# Reading a Charged Patch: Stepwise Redesign of a Minibinder

An arginine is the most distinctive residue of this site: it stands on a helix, and acidic residues lie close by. The protein that carries it is the target, the polymerase nucleotidyl transferase domain-containing protein from an Actinomycetes bacterium. The binder is a minibinder of 64 residues. Everything below, structures and binding changes alike, is what a computational model predicts, not what anyone has observed.

Target sequence: MKNKLEELKVERVTIIELAKKHKAFNVAVFGSVARGNENSKSDIDFLVDFELGASLIDQAALRIDLCELLETEIDLISRKALRASDRNILQDAIYI

Starting binder, the first template: SERAEYLAKILSLLRRAGSMSFDDLEESLEELKEEIERNVDSLEDRALLIRALAFVFDYWRRSR

Backbone model:
């Protein structure tokens, strides 16, 4: 299944609802899925913002829910956790 | 290494987690998360370490 980005677009509403449930917003994908060069074993790399008051627990729960929804390995990174040296990743990001 | 240093801290927390209250665990997890985000240069290492912290919470929850 080469086109994981299209799968994400089909599930867009559900992904946004899961993010909101766990205090997350501004959901984007990056990495191989965003560049269009993923294979069937590729993780889906998500980048999100968290509301003030969110904790690691919210981040963990969102990752689990996304893994269950999308039935694949998920990497979930808070945008706040990015450093200036990580900016190349931001250039590929595609917002859901 | 930064990764090895923080993995050791996370393992230490995992060993203690079963005897911790939710409030104490949450505080410890957030402190380590902030240290990792501040001090670990590699994005790959930060992501790995944050997942390890999330595993500690999942273990704590399941052990209740």
């Amino acid at each position: 299944m080469k086109n994981k980005l299209e799968e994400l677009k089909v599930e867009r509403v559900t992904i946004i609802e899961l993010a909101k449930k766990h205090k997350a917003f501004n959901v984007a994908v990056f990495g191989s899925v965003a560049r269009g060069n993923e294979n069937s074993k590729s993780d889906i790399d998500f980048l999100v913002d968290f509301e003030l008051g969110a904790s690691l627990i919210d981040q963990a729960a969102l990752r689990i829910d996304l893994c269950e929804l999308l039935e694949t390995e998920i990497d979930l990174i808070s945008r706040k956790a990015l450093r200036a040296s990580d900016r190349n990743i931001l250039q590929d990001a595609i917002y859901i | 290494s930064e990764r090895a240093e923080y993995l050791a801290k996370i393992l230490s927390l995992l060993r203690r987690a079963g005897s911790m209250s939710f409030d104490d665990l949450e505080e410890s997890l957030e402190e380590l998360k902030e240290e990792i985000e501040r001090n670990v240069d590699s994005l790959e290492d930060r992501a790995l370490l944050i997942r390890a912290l999330a595993f500690v919470f999942d273990y704590w929850r399941r052990s209740r």

The arginine is the target's R63. Near it lie D43, E73 and D75, all negatively charged. Elsewhere the site is greasier, with L56, I57, A60 and I64 on helices and I77 on a strand. A second basic residue, R83, sits in a loop beside A81 and L82, with D86 a little further on. A binder therefore meets both charges and oily surface here.

At each step, one or two substitutions are made in the template, the best design so far. If the prediction improves, the changed design becomes the template.

## Step 1: R46E

R46 sits on the binder's helix 3, and this substitution swaps a positive side chain for a negative one. Our calculations indicate that R46E disfavors complex formation with the target. The template stays as it is. The model gives no trustworthy placement for the binder before or after the change, so no contact can explain the result. All that is certain is that the charge at this position reverses.

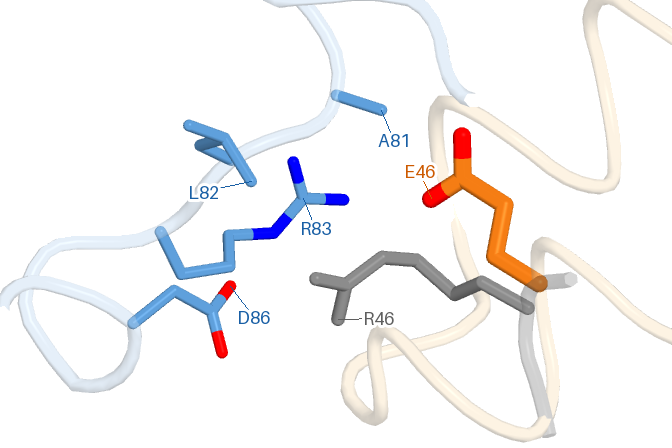
Close-up of R46E, with the old side chain in gray, the new one in orange and the target's A81, L82, R83 and D86 in blue. Dashes in these pictures mark polar contacts in a single prediction; some don't hold up in repeat predictions, and the text doesn't count them.

## Step 2: E37Q/F57V

Two substitutions arrive together: E37Q on helix 2 removes a negative charge, and F57V on helix 3 trades an aromatic ring for a small branched side chain. Mutant: E37Q/F57V; predicted classification: affinity-reducing. The template is kept. The binder's placement is still unreliable in both versions, and because the changes come as a pair, neither can be blamed alone.

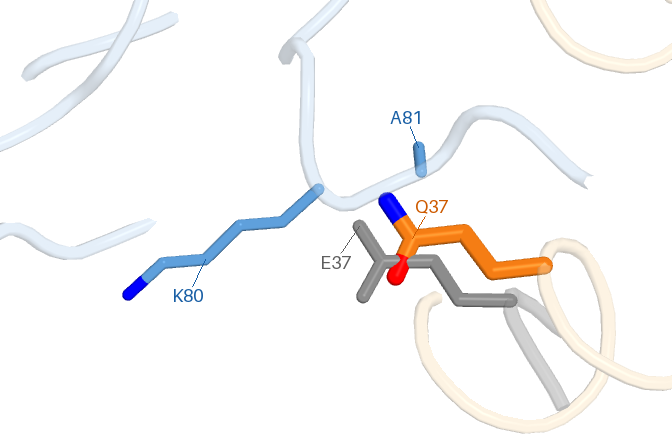
Close-up of E37Q, from the pair E37Q/F57V, beside the target's K80 and A81.

## Step 3: F22R

F22 is on helix 2, and the substitution replaces an aromatic, water-avoiding side chain with a long, charged one. When F22R is introduced, the predicted complex with the target is no different. The template does not change. So drastic a swap might be expected to matter, but without a dependable pose the model offers no contacts to say why it doesn't.

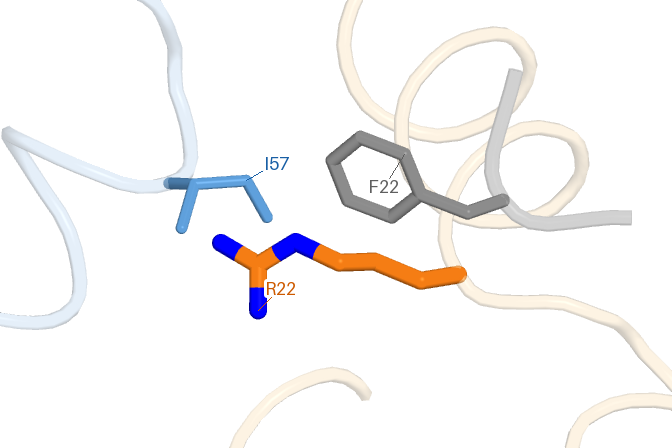
Close-up of F22R, with the target's I57.

## Step 4: F57M

Position 57 on helix 3 is changed again, this time alone. Methionine is nonpolar and fairly large, but flexible and without a ring. F57M, when placed in the template, is predicted to shift binding to the target unfavorably. F57 stays. The pose is uncertain on both sides of the comparison. One tentative inference is that the aromatic ring matters here, since methionine keeps the greasy character but not the ring.

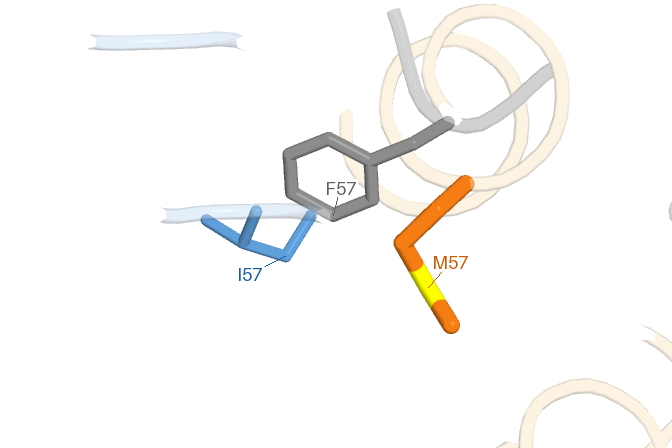
Close-up of F57M, with the target's I57.

## Step 5: D41E

D41 lies in the loop between helices 2 and 3. Glutamate carries the same negative charge on a slightly longer side chain. Our calculations indicate that D41E is neutral toward complex formation with the target. The template keeps D41. No reliable contacts are available, but the result fits how conservative the swap is.

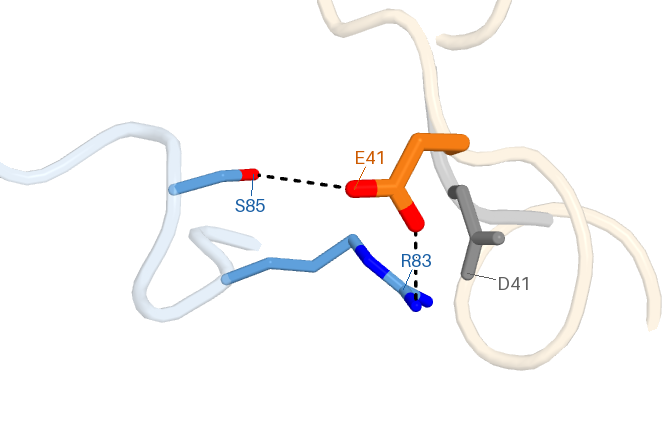
Close-up of D41E, with the target's R83 and S85.

## Step 6: E37K

Back on helix 2, E37 now becomes lysine, which turns a negative charge into a positive one. Mutant: E37K; predicted classification: affinity-reducing. E37 remains in the template. Neither version has a placement that can be trusted, so the contacts leave this loss unexplained.

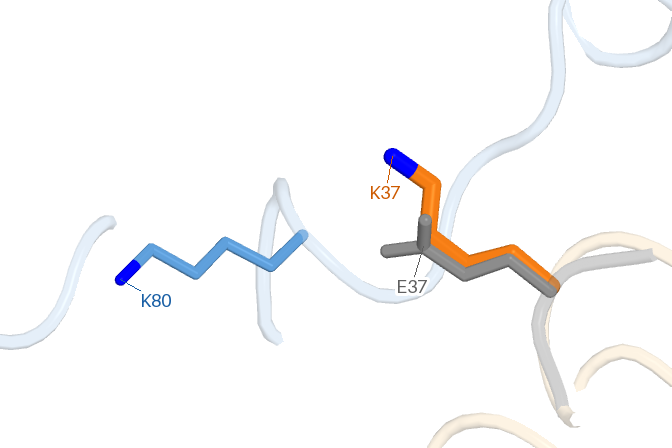
Close-up of E37K near the target's K80, with the old binder laid onto the new pose.

## Step 7: E37Y

The same position now receives tyrosine, a large aromatic side chain with a polar tip and no charge. When E37Y is introduced, the predicted complex with the target is tighter. Y37 joins the template.

For the first time, the model settles on a believable pose. Y37 rests against the target's A81, and its backbone, not its side chain, hydrogen-bonds to R83. The likely reason for the gain is that the broad ring covers nonpolar surface, which the lysine tried here could not do as well.

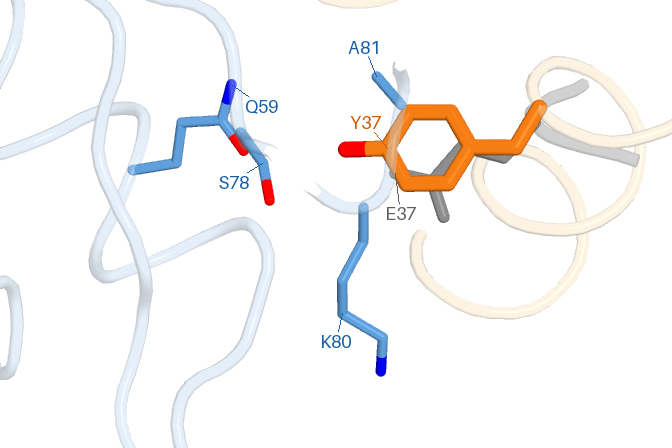
Close-up of E37Y, with the target's Q59, S78, K80 and A81.

## Step 8: A54Q

A54 sits on helix 3, where its small side chain touches the target's A60. Glutamine is longer and polar. A54Q, when placed in the template, is predicted to shift binding to the target favorably. Q54 is carried forward.

The contact with A60 survives, and a hydrogen bond to R63 is added. Greater reach combined with a polar end probably accounts for the improvement, since alanine has nothing to offer an arginine.

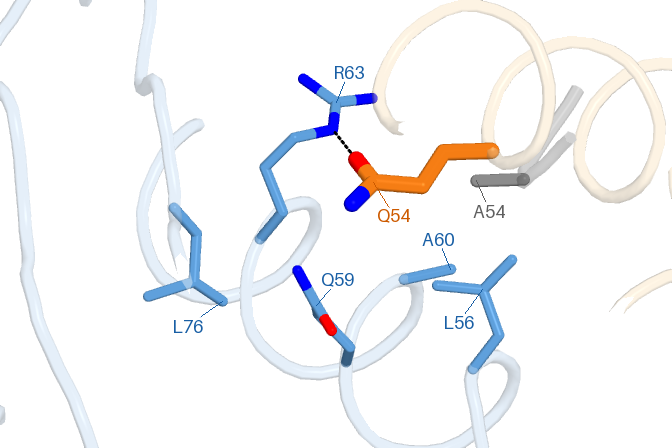
Close-up of A54Q, with the target's L56, Q59, A60, R63 and L76.

## Step 9: R51L/F57Y

Two substitutions on helix 3 come together. R51L replaces a positive side chain with a nonpolar one, and F57Y adds a hydroxyl to an aromatic ring. Our calculations indicate that R51L/F57Y favors complex formation with the target. Both changes enter the template.

Before the change, R51 forms a salt bridge with the target's E73 while lying against R63, a neighbor of like charge. L51 keeps only the contact with R63. Position 57 touches the target's I57 and A60 in both versions. Elsewhere, L43 loses I89, A47 loses I77, and Q54 loses its hydrogen bond to R63. These contacts do not explain a gain, and the pair alone cannot show which substitution earns it.

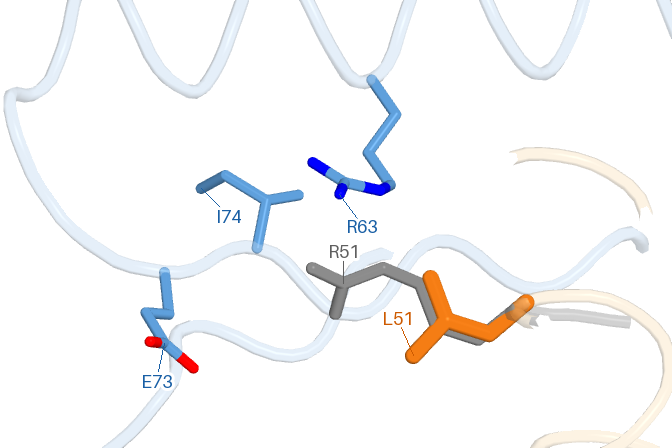
Close-up of R51L, from the pair R51L/F57Y, with the target's R63, E73 and I74.

## Step 10: E30Y

E30 is on helix 2, and tyrosine would put a bulky ring where a negative charge now sits. Mutant: E30Y; predicted classification: affinity-reducing, by a large margin. The template keeps E30.

In the template, E30 lies against the target's S55, and its side chain hydrogen-bonds to the backbone of L56. With Y30 the model no longer finds a dependable pose. A plausible reason is the loss of glutamate's charged carboxylate.

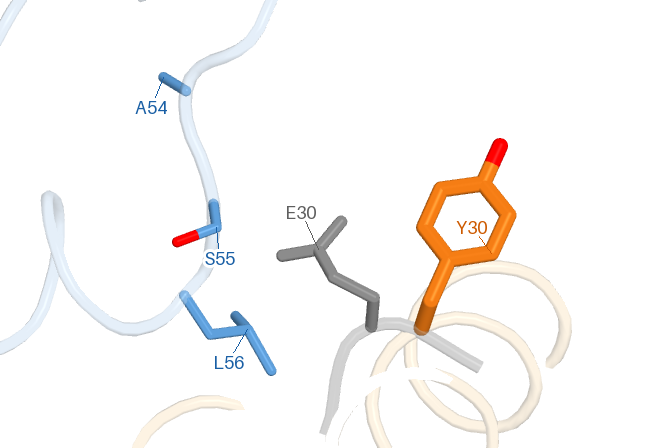
Close-up of E30Y, with the target's A54, S55 and L56.

## Step 11: E30Q

Glutamine at the same position is a much gentler test: nearly the same size as glutamate, still polar, but uncharged. When E30Q is introduced, the predicted complex with the target is much weaker. E30 is retained.

Again the pose becomes unreliable, and the contacts with S55 and the L56 backbone can no longer be counted on. Because glutamine keeps the size and much of the hydrogen-bonding ability, the result suggests that the negative charge itself matters.

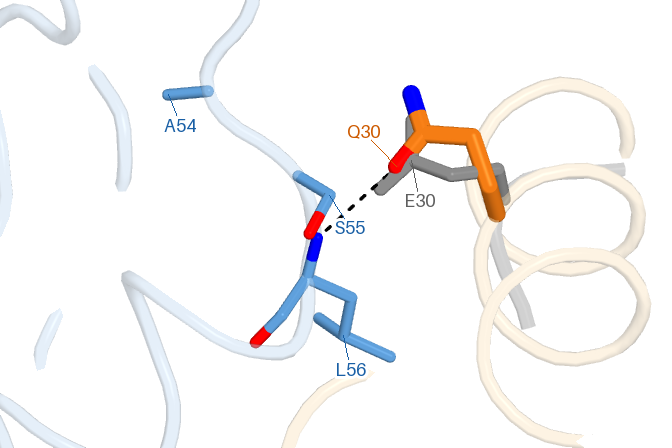
Close-up of E30Q, with the target's A54, S55 and L56.

## Step 12: L51R

This substitution puts arginine back at position 51 on helix 3, while Y57 stays. L51R, when placed in the template, is predicted to shift binding to the target favorably. R51 returns to the template.

L51 only rests against R63. R51 keeps that contact and adds salt bridges with the target's D43 and E73, although it also brings its positive charge close to that of R63. Attraction to the two acids probably outweighs this repulsion. The result also bears on step 9: leucine seems unlikely to have been the source of that gain, which makes F57Y the better candidate, though it is never tested alone.

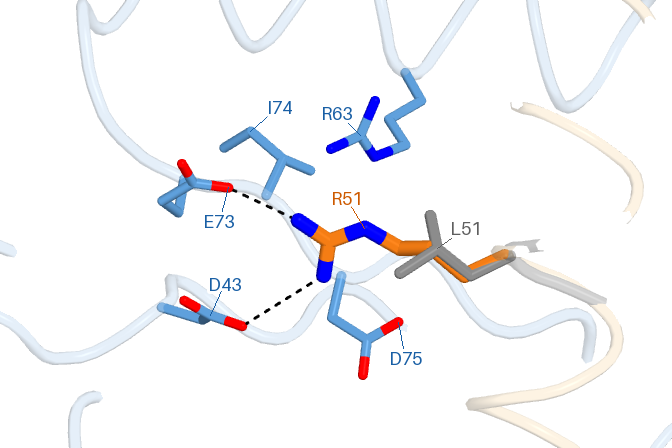
Close-up of L51R, with the target's D43, R63, E73, I74 and D75.

## Step 13: Y57I

Y57 on helix 3 becomes isoleucine, which is nonpolar but has no ring. Our calculations indicate that Y57I strongly disfavors complex formation with the target. The template keeps Y57.

Tyrosine touches the target's I57 and A60; the isoleucine touches L56 and I57 instead. Q54 regains its hydrogen bond to R63, but the binder's E26 loses S55 and I57, and L29 loses L56. Loss of the aromatic ring is the likeliest common thread, as valine (in a pair) and methionine also do worse here.

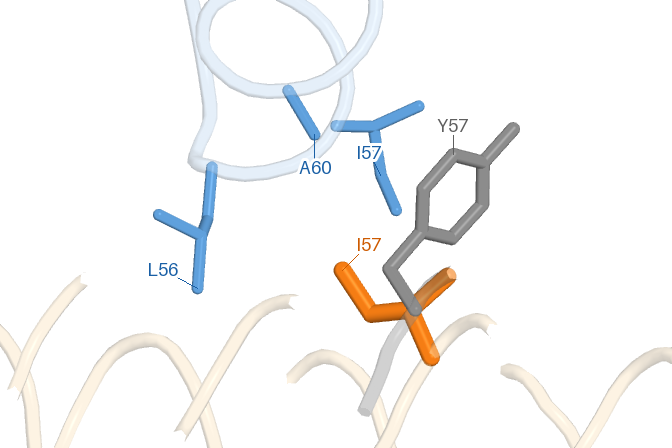
Close-up of Y57I, with the target's L56, I57 and A60.

## Step 14: R51D

Position 51 now goes from positive to negative. Mutant: R51D; predicted classification: affinity-reducing, again by a large margin. R51 stays.

The salt bridges with the target's D43 and E73 vanish, as does the contact with R63. D51 instead finds itself near D75, another acid. Repulsion between like charges, in place of attraction, is the natural inference.

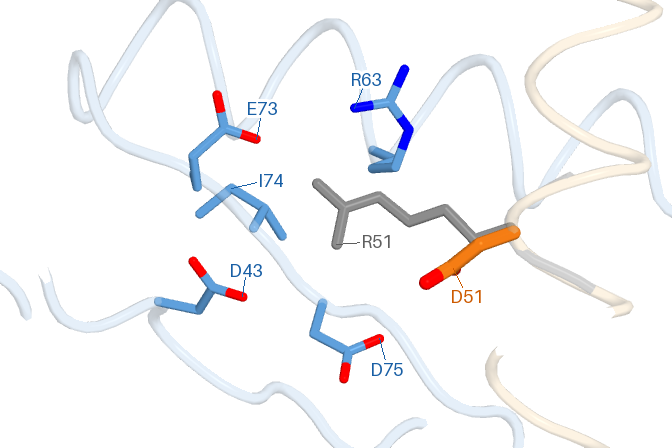
Close-up of R51D, with the target's D43, R63, E73, I74 and D75.

## Step 15: F55I

F55 is on helix 3, and isoleucine exchanges one nonpolar side chain for another. When F55I is introduced, the predicted complex with the target is no different. The template keeps F55. Neither side chain holds a lasting contact with the target, which probably explains why the swap costs and gains nothing.

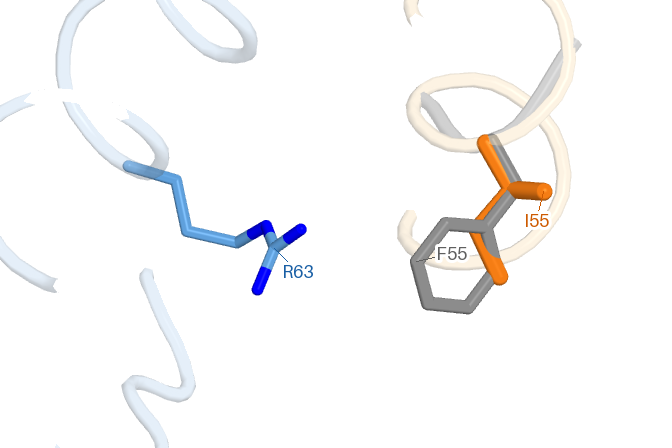
Close-up of F55I, with the target's R63.

## Step 16: E26T

E26 sits on helix 2, and threonine is shorter and uncharged. E26T, when placed in the template, is predicted to shift binding to the target unfavorably. E26 remains.

Glutamate hydrogen-bonds to the target's S55 and lies against both S55 and I57. Threonine keeps only I57. Its shorter side chain probably gives up the serine.

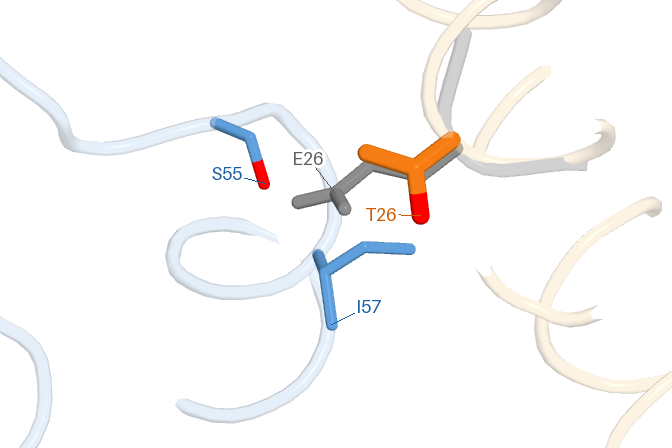
Close-up of E26T, with the target's S55 and I57.

## Step 17: A47M

A47 on helix 3 is a small side chain touching the target's I77. Methionine is also nonpolar, but much longer. Our calculations indicate that A47M favors complex formation with the target. M47 joins the template.

The contact with I77 remains, and F30 is now covered as well. The extra nonpolar surface is the probable source of the gain.

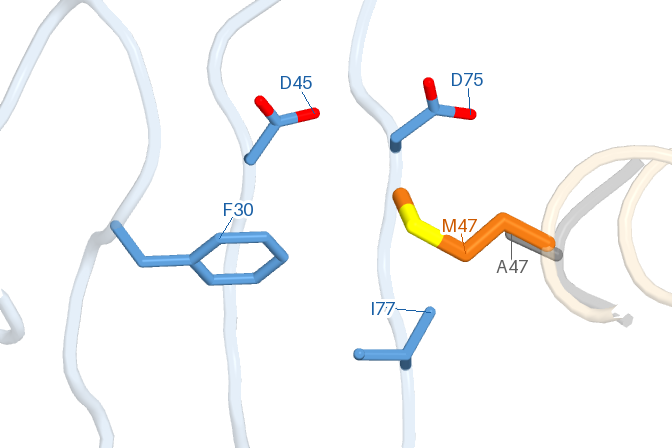
Close-up of A47M, with the target's F30, D45, D75 and I77.

## Step 18: F55D

Position 55 on helix 3 is revisited, with a small, negatively charged side chain replacing the ring. Mutant: F55D; predicted classification: affinity-enhancing. D55 enters the template.

F55 makes no lasting contact, whereas D55 forms a salt bridge with the target's R63. Q54 also gains: it touches R63, hydrogen-bonds to it, and reaches the backbone of L76. Opposite charges attracting at R63 is the simplest explanation.

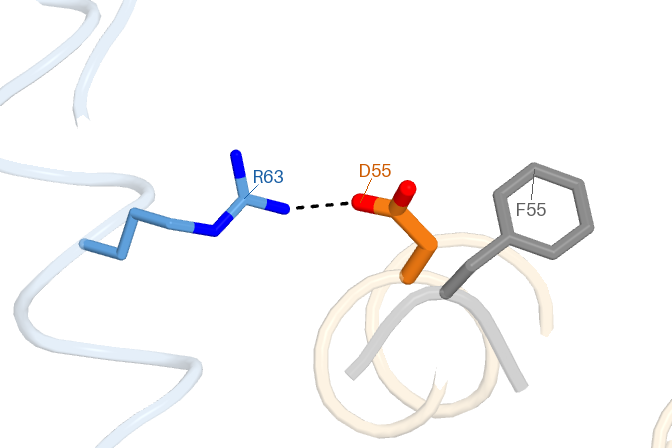
Close-up of F55D, with the target's R63.

## The finished binder

The last template is the best design overall, predicted to bind far better than the start. It differs from the start by E37Y, A47M, A54Q, F55D and F57Y; position 51 is arginine once more.

Final binder: SERAEYLAKILSLLRRAGSMSFDDLEESLEELKEEIYRNVDSLEDRMLLIRALQDVYDYWRRSR

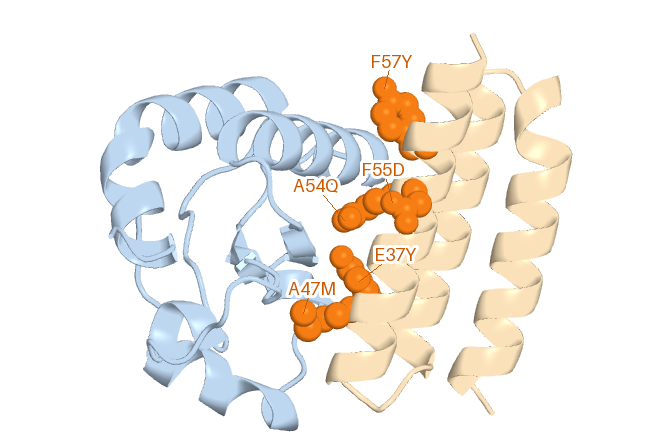
The whole final complex, with the target in pale blue, the binder in pale orange and the side chains that differ from the start as orange spheres.

## What this target wants from a binder

The predictions favor matching charge to charge around R63. Position 51 calls for arginine, which in the final model reaches D43, E73 and D75; leucine is predicted to be weaker, and aspartate far weaker. Next to it, position 55 favors aspartate, facing R63 itself, while position 54 favors glutamine over alanine.

Helix 2 needs its acids. Glutamate at 30 looks close to essential, since even glutamine is predicted to be far worse, and glutamate at 26 is preferred to threonine.

The oily surface asks for shape as well as greasiness. Position 57 favors an aromatic ring, set against I57, A60 and I64, over valine, methionine or isoleucine; tyrosine's edge over phenylalanine is inferred from a paired change. Position 47 favors a long nonpolar side chain that reaches F30 and I77. Position 37 favors tyrosine against K80 and A81, and lysine is a poor choice there.

Around R83 the lessons are softer. Arginine at 46 is preferred to glutamate, and in the final model it pairs with D86 despite lying near R83. At 41, aspartate forms a salt bridge with R83, and glutamate is predicted to do equally well. F22 touches I57 in the final model, yet arginine there made no difference when tried. These three positions were tested before a reliable pose existed, so they deserve another look.

Above all, the predictions advise against placing an acid at 51, removing the charge at 30 or giving up the ring at 57.